# Designing a minibinder against YigI

The target is the medium/long-chain acyl-CoA thioesterase YigI.

Target sequence: MDQKTLEHLPPIHHHLGGHNIYWNDKNTELTIHYTALESFTNPRGTVEGGMICAMLDDVMGLFAFLANDSKPATTINLTMDFLRPCAVGEVLTKCRFIKQGKTVLNLESEAWQNNKMIARSTANFLVLD

Starting binder: MSDDEWMEYLAQIHILQRENFALMLEEADPGATPEEIAEIRRRRREIRAELRAIVREMKRKAQ

In silico complex, binder last:
Amino acid sequence: MDQKTLEHLPPIHHHLGGHNIYWNDKNTELTIHYTALESFTNPRGTVEGGMICAMLDDVMGLFAFLANDSKPATTINLTMDFLRPCAVGEVLTKCRFIKQGKTVLNLESEAWQNNKMIARSTANFLVLD
Amino acid sequence: MSDDEWMEYLAQIHILQRENFALMLEEADPGATPEEIAEIRRRRREIRAELRAIVREMKRKAQ
Repeated sequence: MDQKTLEHLPPIHHHLGGHNIYWNDKNTELTIHYTALESFTNPRGTVEGGMICAMLDDVMGLFAFLANDSKPATTINLTMDFLRPCAVGEVLTKCRFIKQGKTVLNLESEAWQNNKMIARSTANFLVLD
Repeated sequence: MSDDEWMEYLAQIHILQRENFALMLEEADPGATPEEIAEIRRRRREIRAELRAIVREMKRKAQ
């Protein structure tokens, strides 16, 4: 990947270490892997919940664009359930629609580590036209 | 699609999304003239078409 491409990557996606992006077979679910760094940890040594929230907001934002006719959209609200501690390392995220409205997109997403769900989110995005 | 290909498409999308958002703000400026608003809307339509084309190509390559 050349220098110019790196300079124009979405800054938050790049900062979170987003990689290995793919759809499921039915094109209804987008997966993105992220790399949680030591610098993302709280004093207990686990990844700060806000950083997991950022990963889920990122996958939901990309999903909202790709799966809704390339229309820009922005987060209205986001609710997080933190289910397990997140360690430094690979985090797998998934996103799908709960409901694809014309003006409001209702999304759900989940974060996984070591084959266990560590967090989940529901969110509403406003379609910007 | 490889990670490198994904990152190249995401970079292209990001550039266009940034321009579109900047144009949205300019369109909302109460000082914008009708001529400026017309040009802004024309460019935003072009950006939308470019974004759709990129996403169509991404979907084709994922098949």

Every structure and outcome here is predicted by a model, and none has been checked in the laboratory.

## Step 1: D3N and H14Y

What happens when the binder takes D to N at position 3 and H to Y at position 14? It comes out ahead in the prediction and becomes the parent for the next step. Both sites lie in the first helix and keep their partners: N3 touches target H19 and hydrogen-bonds to the target backbone at N20, while Y14 lies against target L9, P10 and P11. A larger ring may cover that nonpolar patch better, but either mutation could be responsible.

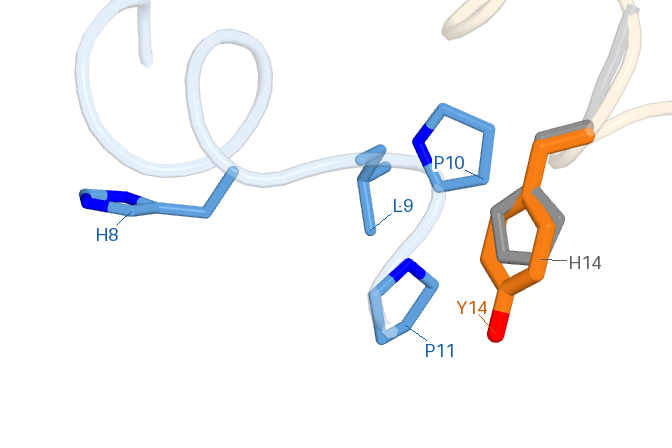
H to Y at position 14 beside target H8, L9, P10 and P11, with the old side chain gray, the new one orange and the target blue. The close-ups each come from a single predicted structure, whose polar contacts are dashed; the text follows the consensus of the predictions, so the two can differ.

## Step 2: Q17E

How does Q to E at position 17 fare? It ranks far lower, and the parent stays. Binder Q17 only grazes target F65, yet the variant has no reliable predicted placement. A negative charge may be unwelcome beside that aromatic ring.

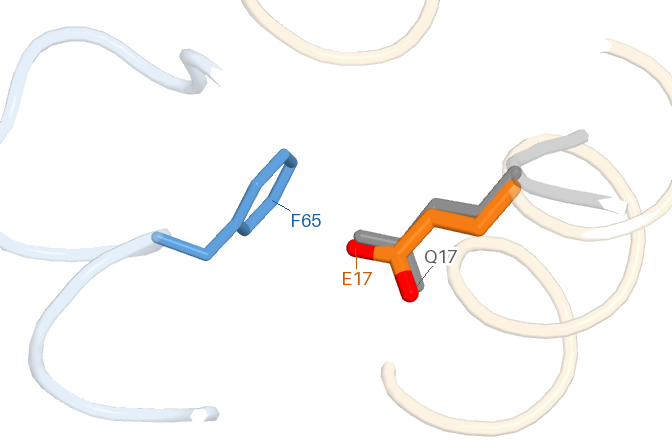
Q to E at position 17, near target F65.

## Step 3: Y14N

What does Y to N at position 14 do? The variant falls behind, so tyrosine stays. Binder N14 hydrogen-bonds to the target backbone at H8 and still touches P10, but loses L9 and P11. Broad ring contact seems worth more here than the new bond.

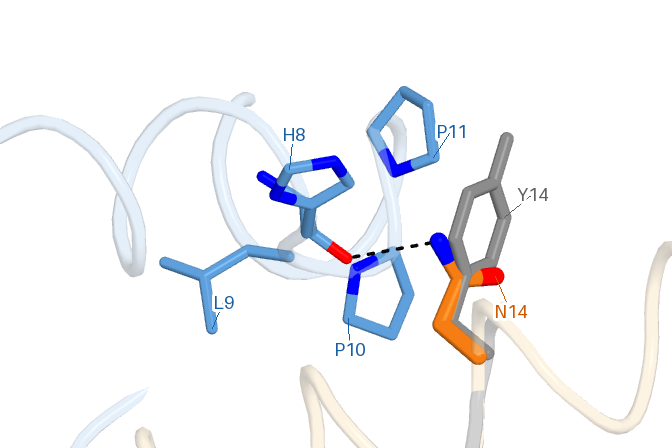
Y to N at position 14, with target H8, L9, P10 and P11.

## Step 4: L10Y

What follows from L to Y at position 10? The design ranks far below the parent and is dropped. In the first helix, binder L10 rests against target P10 and L62; tyrosine keeps both and adds H13. Its bulk or hydroxyl may fit poorly, despite the added contact.

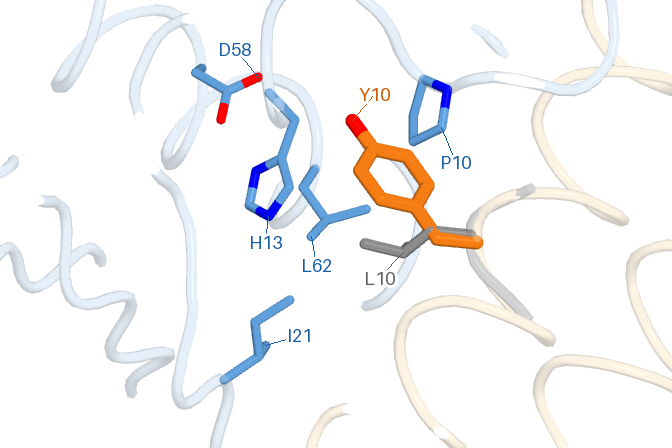
L to Y at position 10, among target P10, H13, I21, D58 and L62.

## Step 5: K59R

Does K to R at position 59 matter? The prediction is about level, and the parent is kept. Near the end of the binder's second helix, lysine just brushes target L66, whereas arginine hydrogen-bonds to its backbone. Such a peripheral bond may gain little over bonding to water.

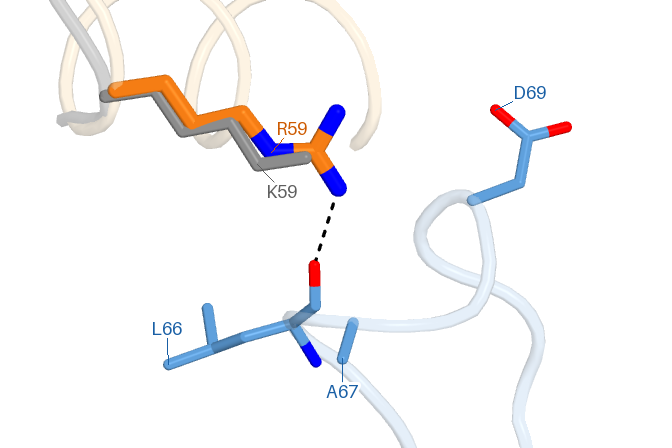
K to R at position 59, near target L66, A67 and D69.

## Step 6: Y14L, F21T and L51I

What about Y to L at position 14, F to T at position 21 and L to I at position 51? Together they come out far behind and are discarded. In the parent, these residues meet the target's L9 to P11 stretch, L128 and F65, respectively. The variant cannot be placed with confidence. Losing aromatic surface may hurt, but the effects cannot be separated.

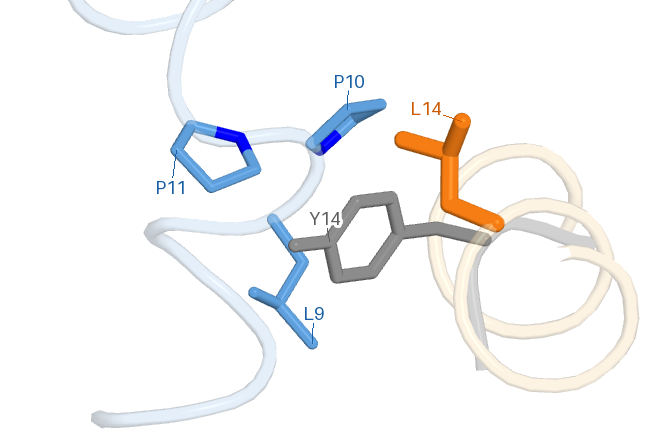
Y to L at position 14, overlaid on the parent's pose beside target L9, P10 and P11.

## Step 7: A11Q and Y14F

Where do A to Q at position 11 and Y to F at position 14 leave the design? It ranks much lower, and neither is kept. Binder A11 lightly touches target L6 and L9, so glutamine might crowd them, while phenylalanine removes the hydroxyl from the ring beside the target's prolines. With no dependable model of the complex, either could be the cause.

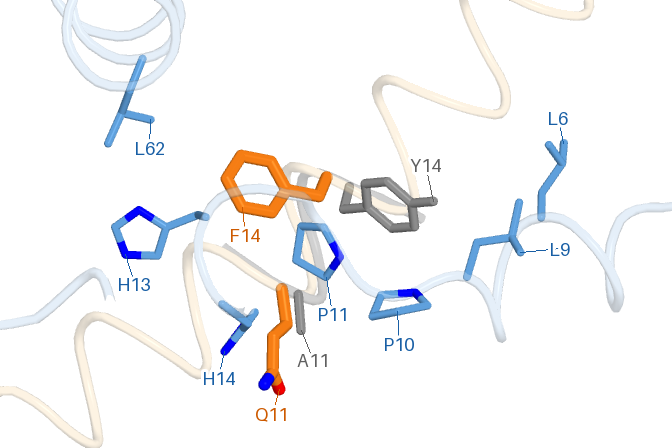
Y to F at position 14 and A to Q at position 11, with target residues including L6, L9, P10 and P11.

## Step 8: W6F and E8T

How do W to F at position 6 and E to T at position 8 perform? The pair lands far behind, leaving the parent unchanged. Binder W6 nestles against target I21 and L66 and hydrogen-bonds to the I21 backbone; binder E8 has no lasting partner. Phenylalanine lacks tryptophan's ring NH and threonine suits helices poorly, so both are suspects. The variant's position is uncertain.

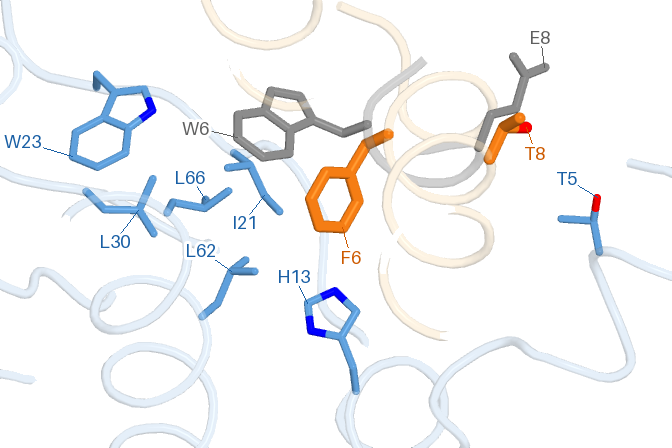
W to F at position 6 and E to T at position 8, with target residues including I21, W23, L62 and L66.

## Step 9: F21D

What is the effect of F to D at position 21? It ranks lower and is not adopted. From the first helix, binder F21 leans on target L128, but aspartate makes no lasting contact. A short, charged side chain is probably a poor partner for leucine.

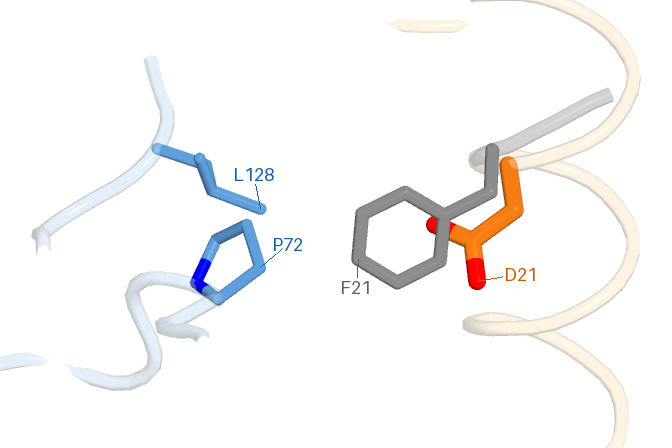
F to D at position 21, near target P72 and L128.

## Step 10: Q17M

How does Q to M at position 17 compare? It comes out far behind, so glutamine remains. Methionine makes fuller contact with target F65, but binder I15 loses target M1 and L9, and binder E8 approaches the similarly charged target D2. These shifts do not clearly explain the drop. Since glutamate also fares badly, this site may need a neutral, polar side chain.

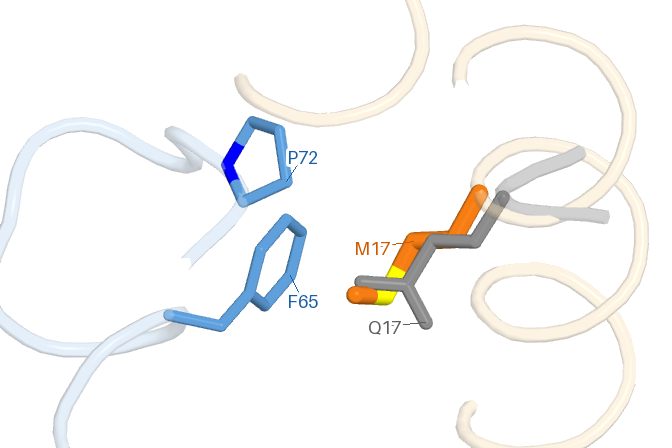
Q to M at position 17, with target F65 and P72.

## Step 11: E8V

What comes of E to V at position 8? The design ranks far lower and is set aside. Binder E8 has no regular target contact, so contacts cannot explain why the variant lacks a trustworthy placement. Valine, like threonine, branches close to the backbone and may unsettle the first helix.

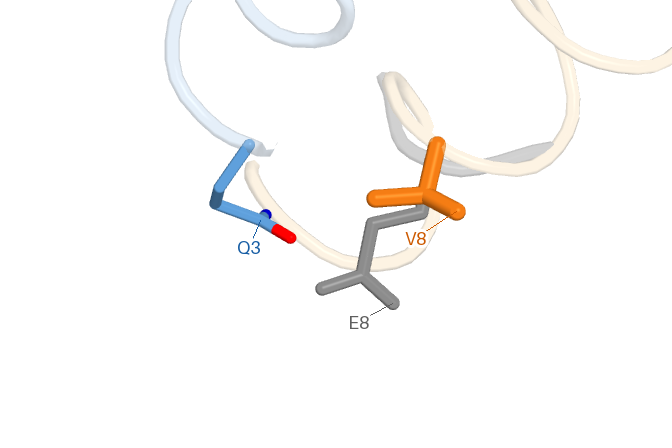
E to V at position 8, overlaid on the parent's pose near target Q3.

## Step 12: I13L, L51Q and V55E

What if the binder takes I to L at position 13, L to Q at position 51 and V to E at position 55? It drops far behind, and the parent stands. The original residues converge from both helices on target F65, with V55 also touching target L66. No convincing arrangement emerges for the variant. Making this hydrophobic cluster polar is a plausible cause, though no mutation is isolated.

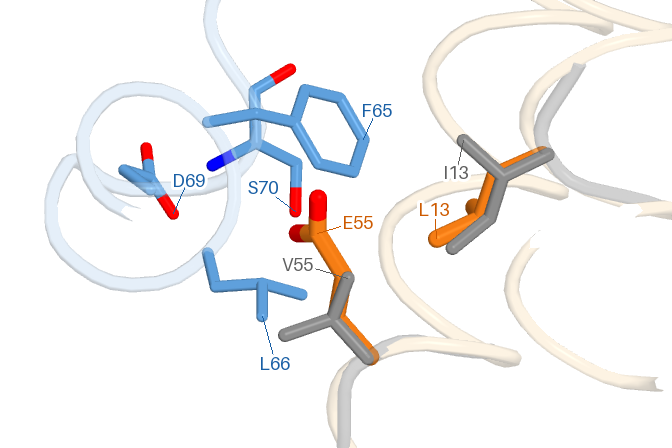
V to E at position 55 and I to L at position 13, overlaid on the parent's pose with target F65, L66, D69 and S70.

## Step 13: F21D and E57D

How does F to D at position 21 fare alongside E to D at position 57? The combination ranks far lower and is dropped. Contact with target L128 disappears as in step 9, while binder position 57 stays clear of the target with either residue. The steeper fall may reflect aspartate's weaker tendency to form a helix.

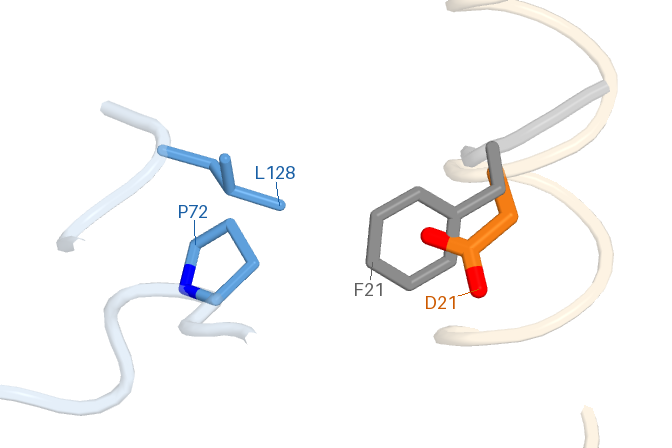
F to D at position 21, beside target P72 and L128.

## Step 14: M7F and L10Q

What do M to F at position 7 and L to Q at position 10 bring? They put the design far behind, and neither is retained. In the parent, M7 touches target H13 and I21, and L10 touches target P10 and L62. The model cannot settle on a placement for the variant. A rigid ring could crowd the first site, or a polar amide could mismatch the second.

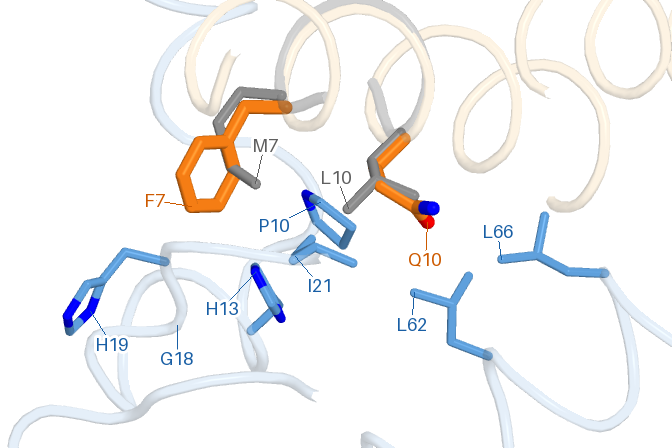
L to Q at position 10 and M to F at position 7, overlaid on the parent's pose with target residues including P10, H13, I21 and L62.

## Step 15: M7A, E8R and N20Q

What results from M to A at position 7, E to R at position 8 and N to Q at position 20? The variant ranks higher and becomes the parent. Binder A7 touches target M1 in place of H13 and I21, R8 skims target T5, and the longer Q20 presses on target P72, which asparagine hardly reached. Binder N3 gains a hydrogen bond to target N20, and binder L10 and A11 pick up target H13 and H8, while binder I15 loses target M1 and L9. The first helix may sit better, but the credit belongs to the set.

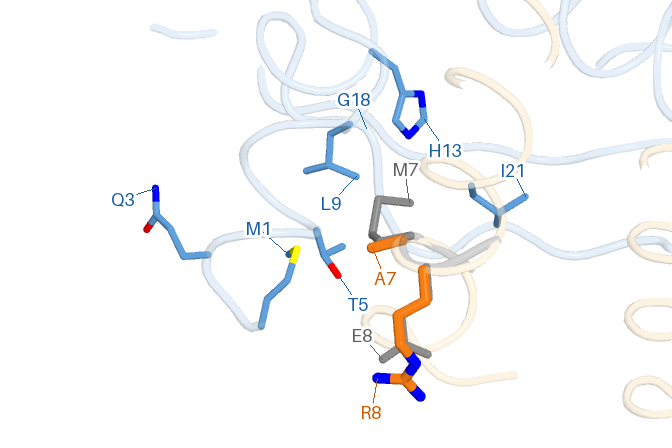
M to A at position 7 and E to R at position 8, with target residues including M1, T5, H13 and I21.

## Step 16: R48H

What does R to H at position 48 change? It comes out ahead and is carried forward. In the second helix, arginine forms salt bridges with target D69 and D129 and touches K71. Histidine gives these up, keeps the hydrogen bond to the D69 backbone and rests against target S70. Binder R52 also fits closer against target D69. A compact ring may suit this loop better than a second long, charged side chain.

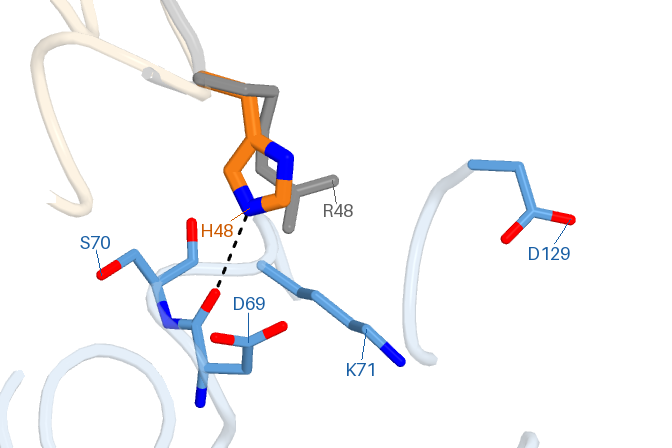
R to H at position 48, with target D69, S70, K71 and D129.

## Step 17: W6F, L10W and R52N

How do W to F at position 6, L to W at position 10 and R to N at position 52 work together? They rank far lower, so the parent is kept. Binder F6 loses the hydrogen bond to target I21 and trades target L66 for L62. Binder W10 additionally reaches target L9 and I21, while N52 exchanges the salt bridge with target D69 for a hydrogen bond to S70. Crowding or lost polar anchors could each contribute.

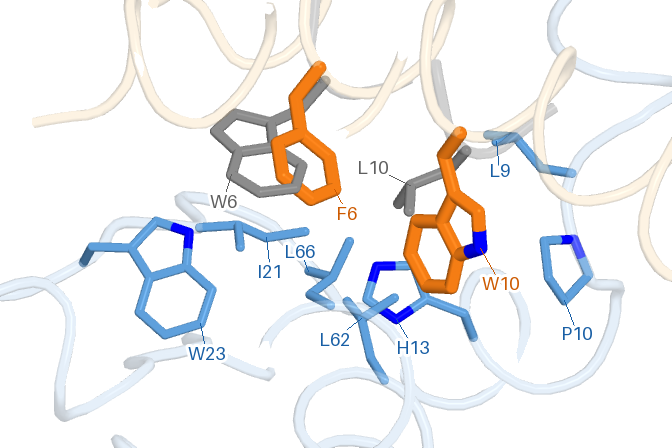
L to W at position 10 and W to F at position 6, with target residues including P10, I21, L62 and L66.

## Step 18: M24R, G31A and E36R

What about M to R at position 24, G to A at position 31 and E to R at position 36? The variant roughly ties with the parent, which stays. Binder position 24 leaves target P72 to touch L128 and hydrogen-bond to the D129 backbone, perhaps an even trade. Position 31, in the binder's loop, and position 36, in its second helix, remain away from the target.

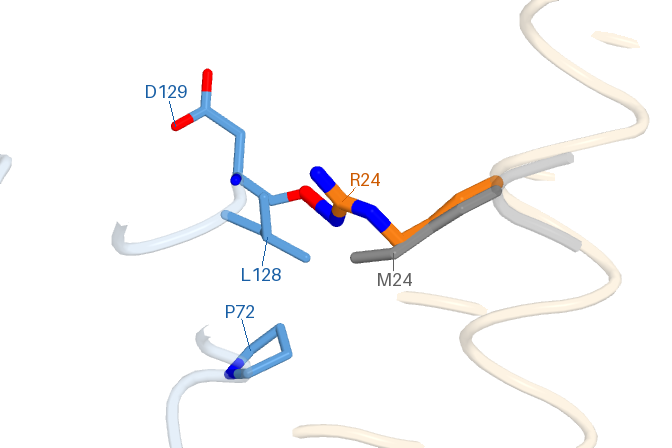
M to R at position 24, with target P72, L128 and D129.

## Step 19: M24R and M58A

What happens with M to R at position 24 and M to A at position 58? The pair finishes far behind and is not kept. Binder R24 trades target P72 for a salt bridge with D129, while alanine loses the contact binder M58 makes with target L66. Since R24 is tolerated in step 18, the lost hydrophobic contact is the likelier cause, though it is never tested alone.

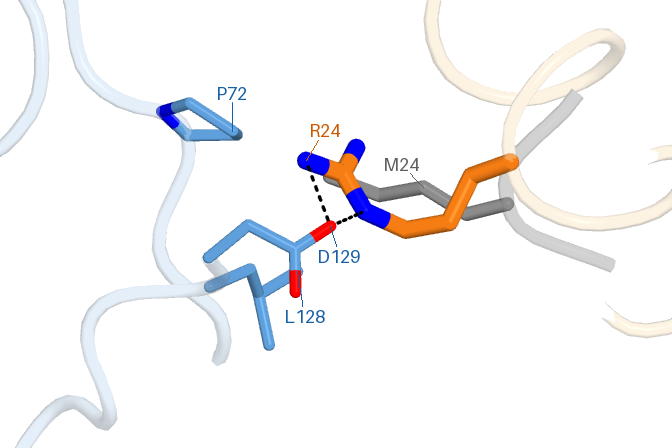
M to R at position 24, near target P72, L128 and D129.

## What YigI wants from a binder

The best design carries the mutations from steps 1, 15 and 16. It ranks far above the start, with a confidently predicted interface.

Final binder: MSNDEWARYLAQIYILQREQFALMLEEADPGATPEEIAEIRRRRREIHAELRAIVREMKRKAQ

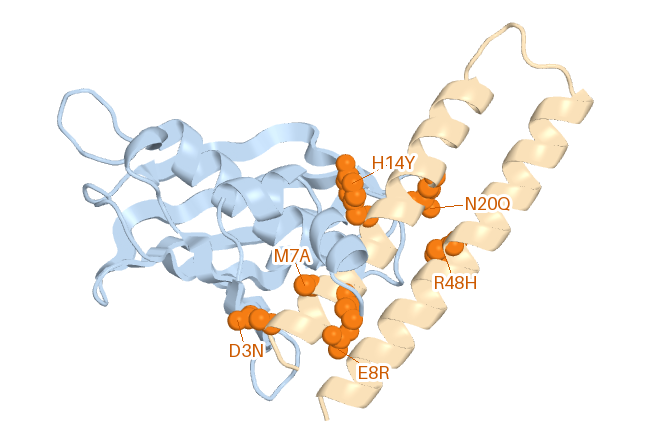
The final complex, with the target pale blue, the binder pale orange and the side chains that differ from the start as orange spheres.

The predictions favor hydrophobic cover for target F65 and L66, supplied by binder I13, L51, V55 and M58. Along the first helix, they favor tryptophan at position 6 for both contact and hydrogen bonding with target I21, leucine at 10 against target P10, H13 and L62, and tyrosine at 14 over target P10 and P11. Binder Q20, F21 and M24 gather around target P72, with the F21 ring also covering L128.

Polar anchors complete the modelled interface: binder N3 bonds to target N20, while histidine at 48 and arginine at 52 engage target D69. The preferred design also has small residues at 7 and 11 and arginine at 8, though these are only varied in combination with other mutations or, at 8, also by valine alone.

The predictions argue against bulky rings at binder position 10, valine at 8, asparagine at 14, glutamate or methionine at 17, and aspartate at 21. Variants that shrink the residues around target F65 and L66 or make them polar also fare poorly. An added contact or hydrogen bond does not by itself bring a higher rank.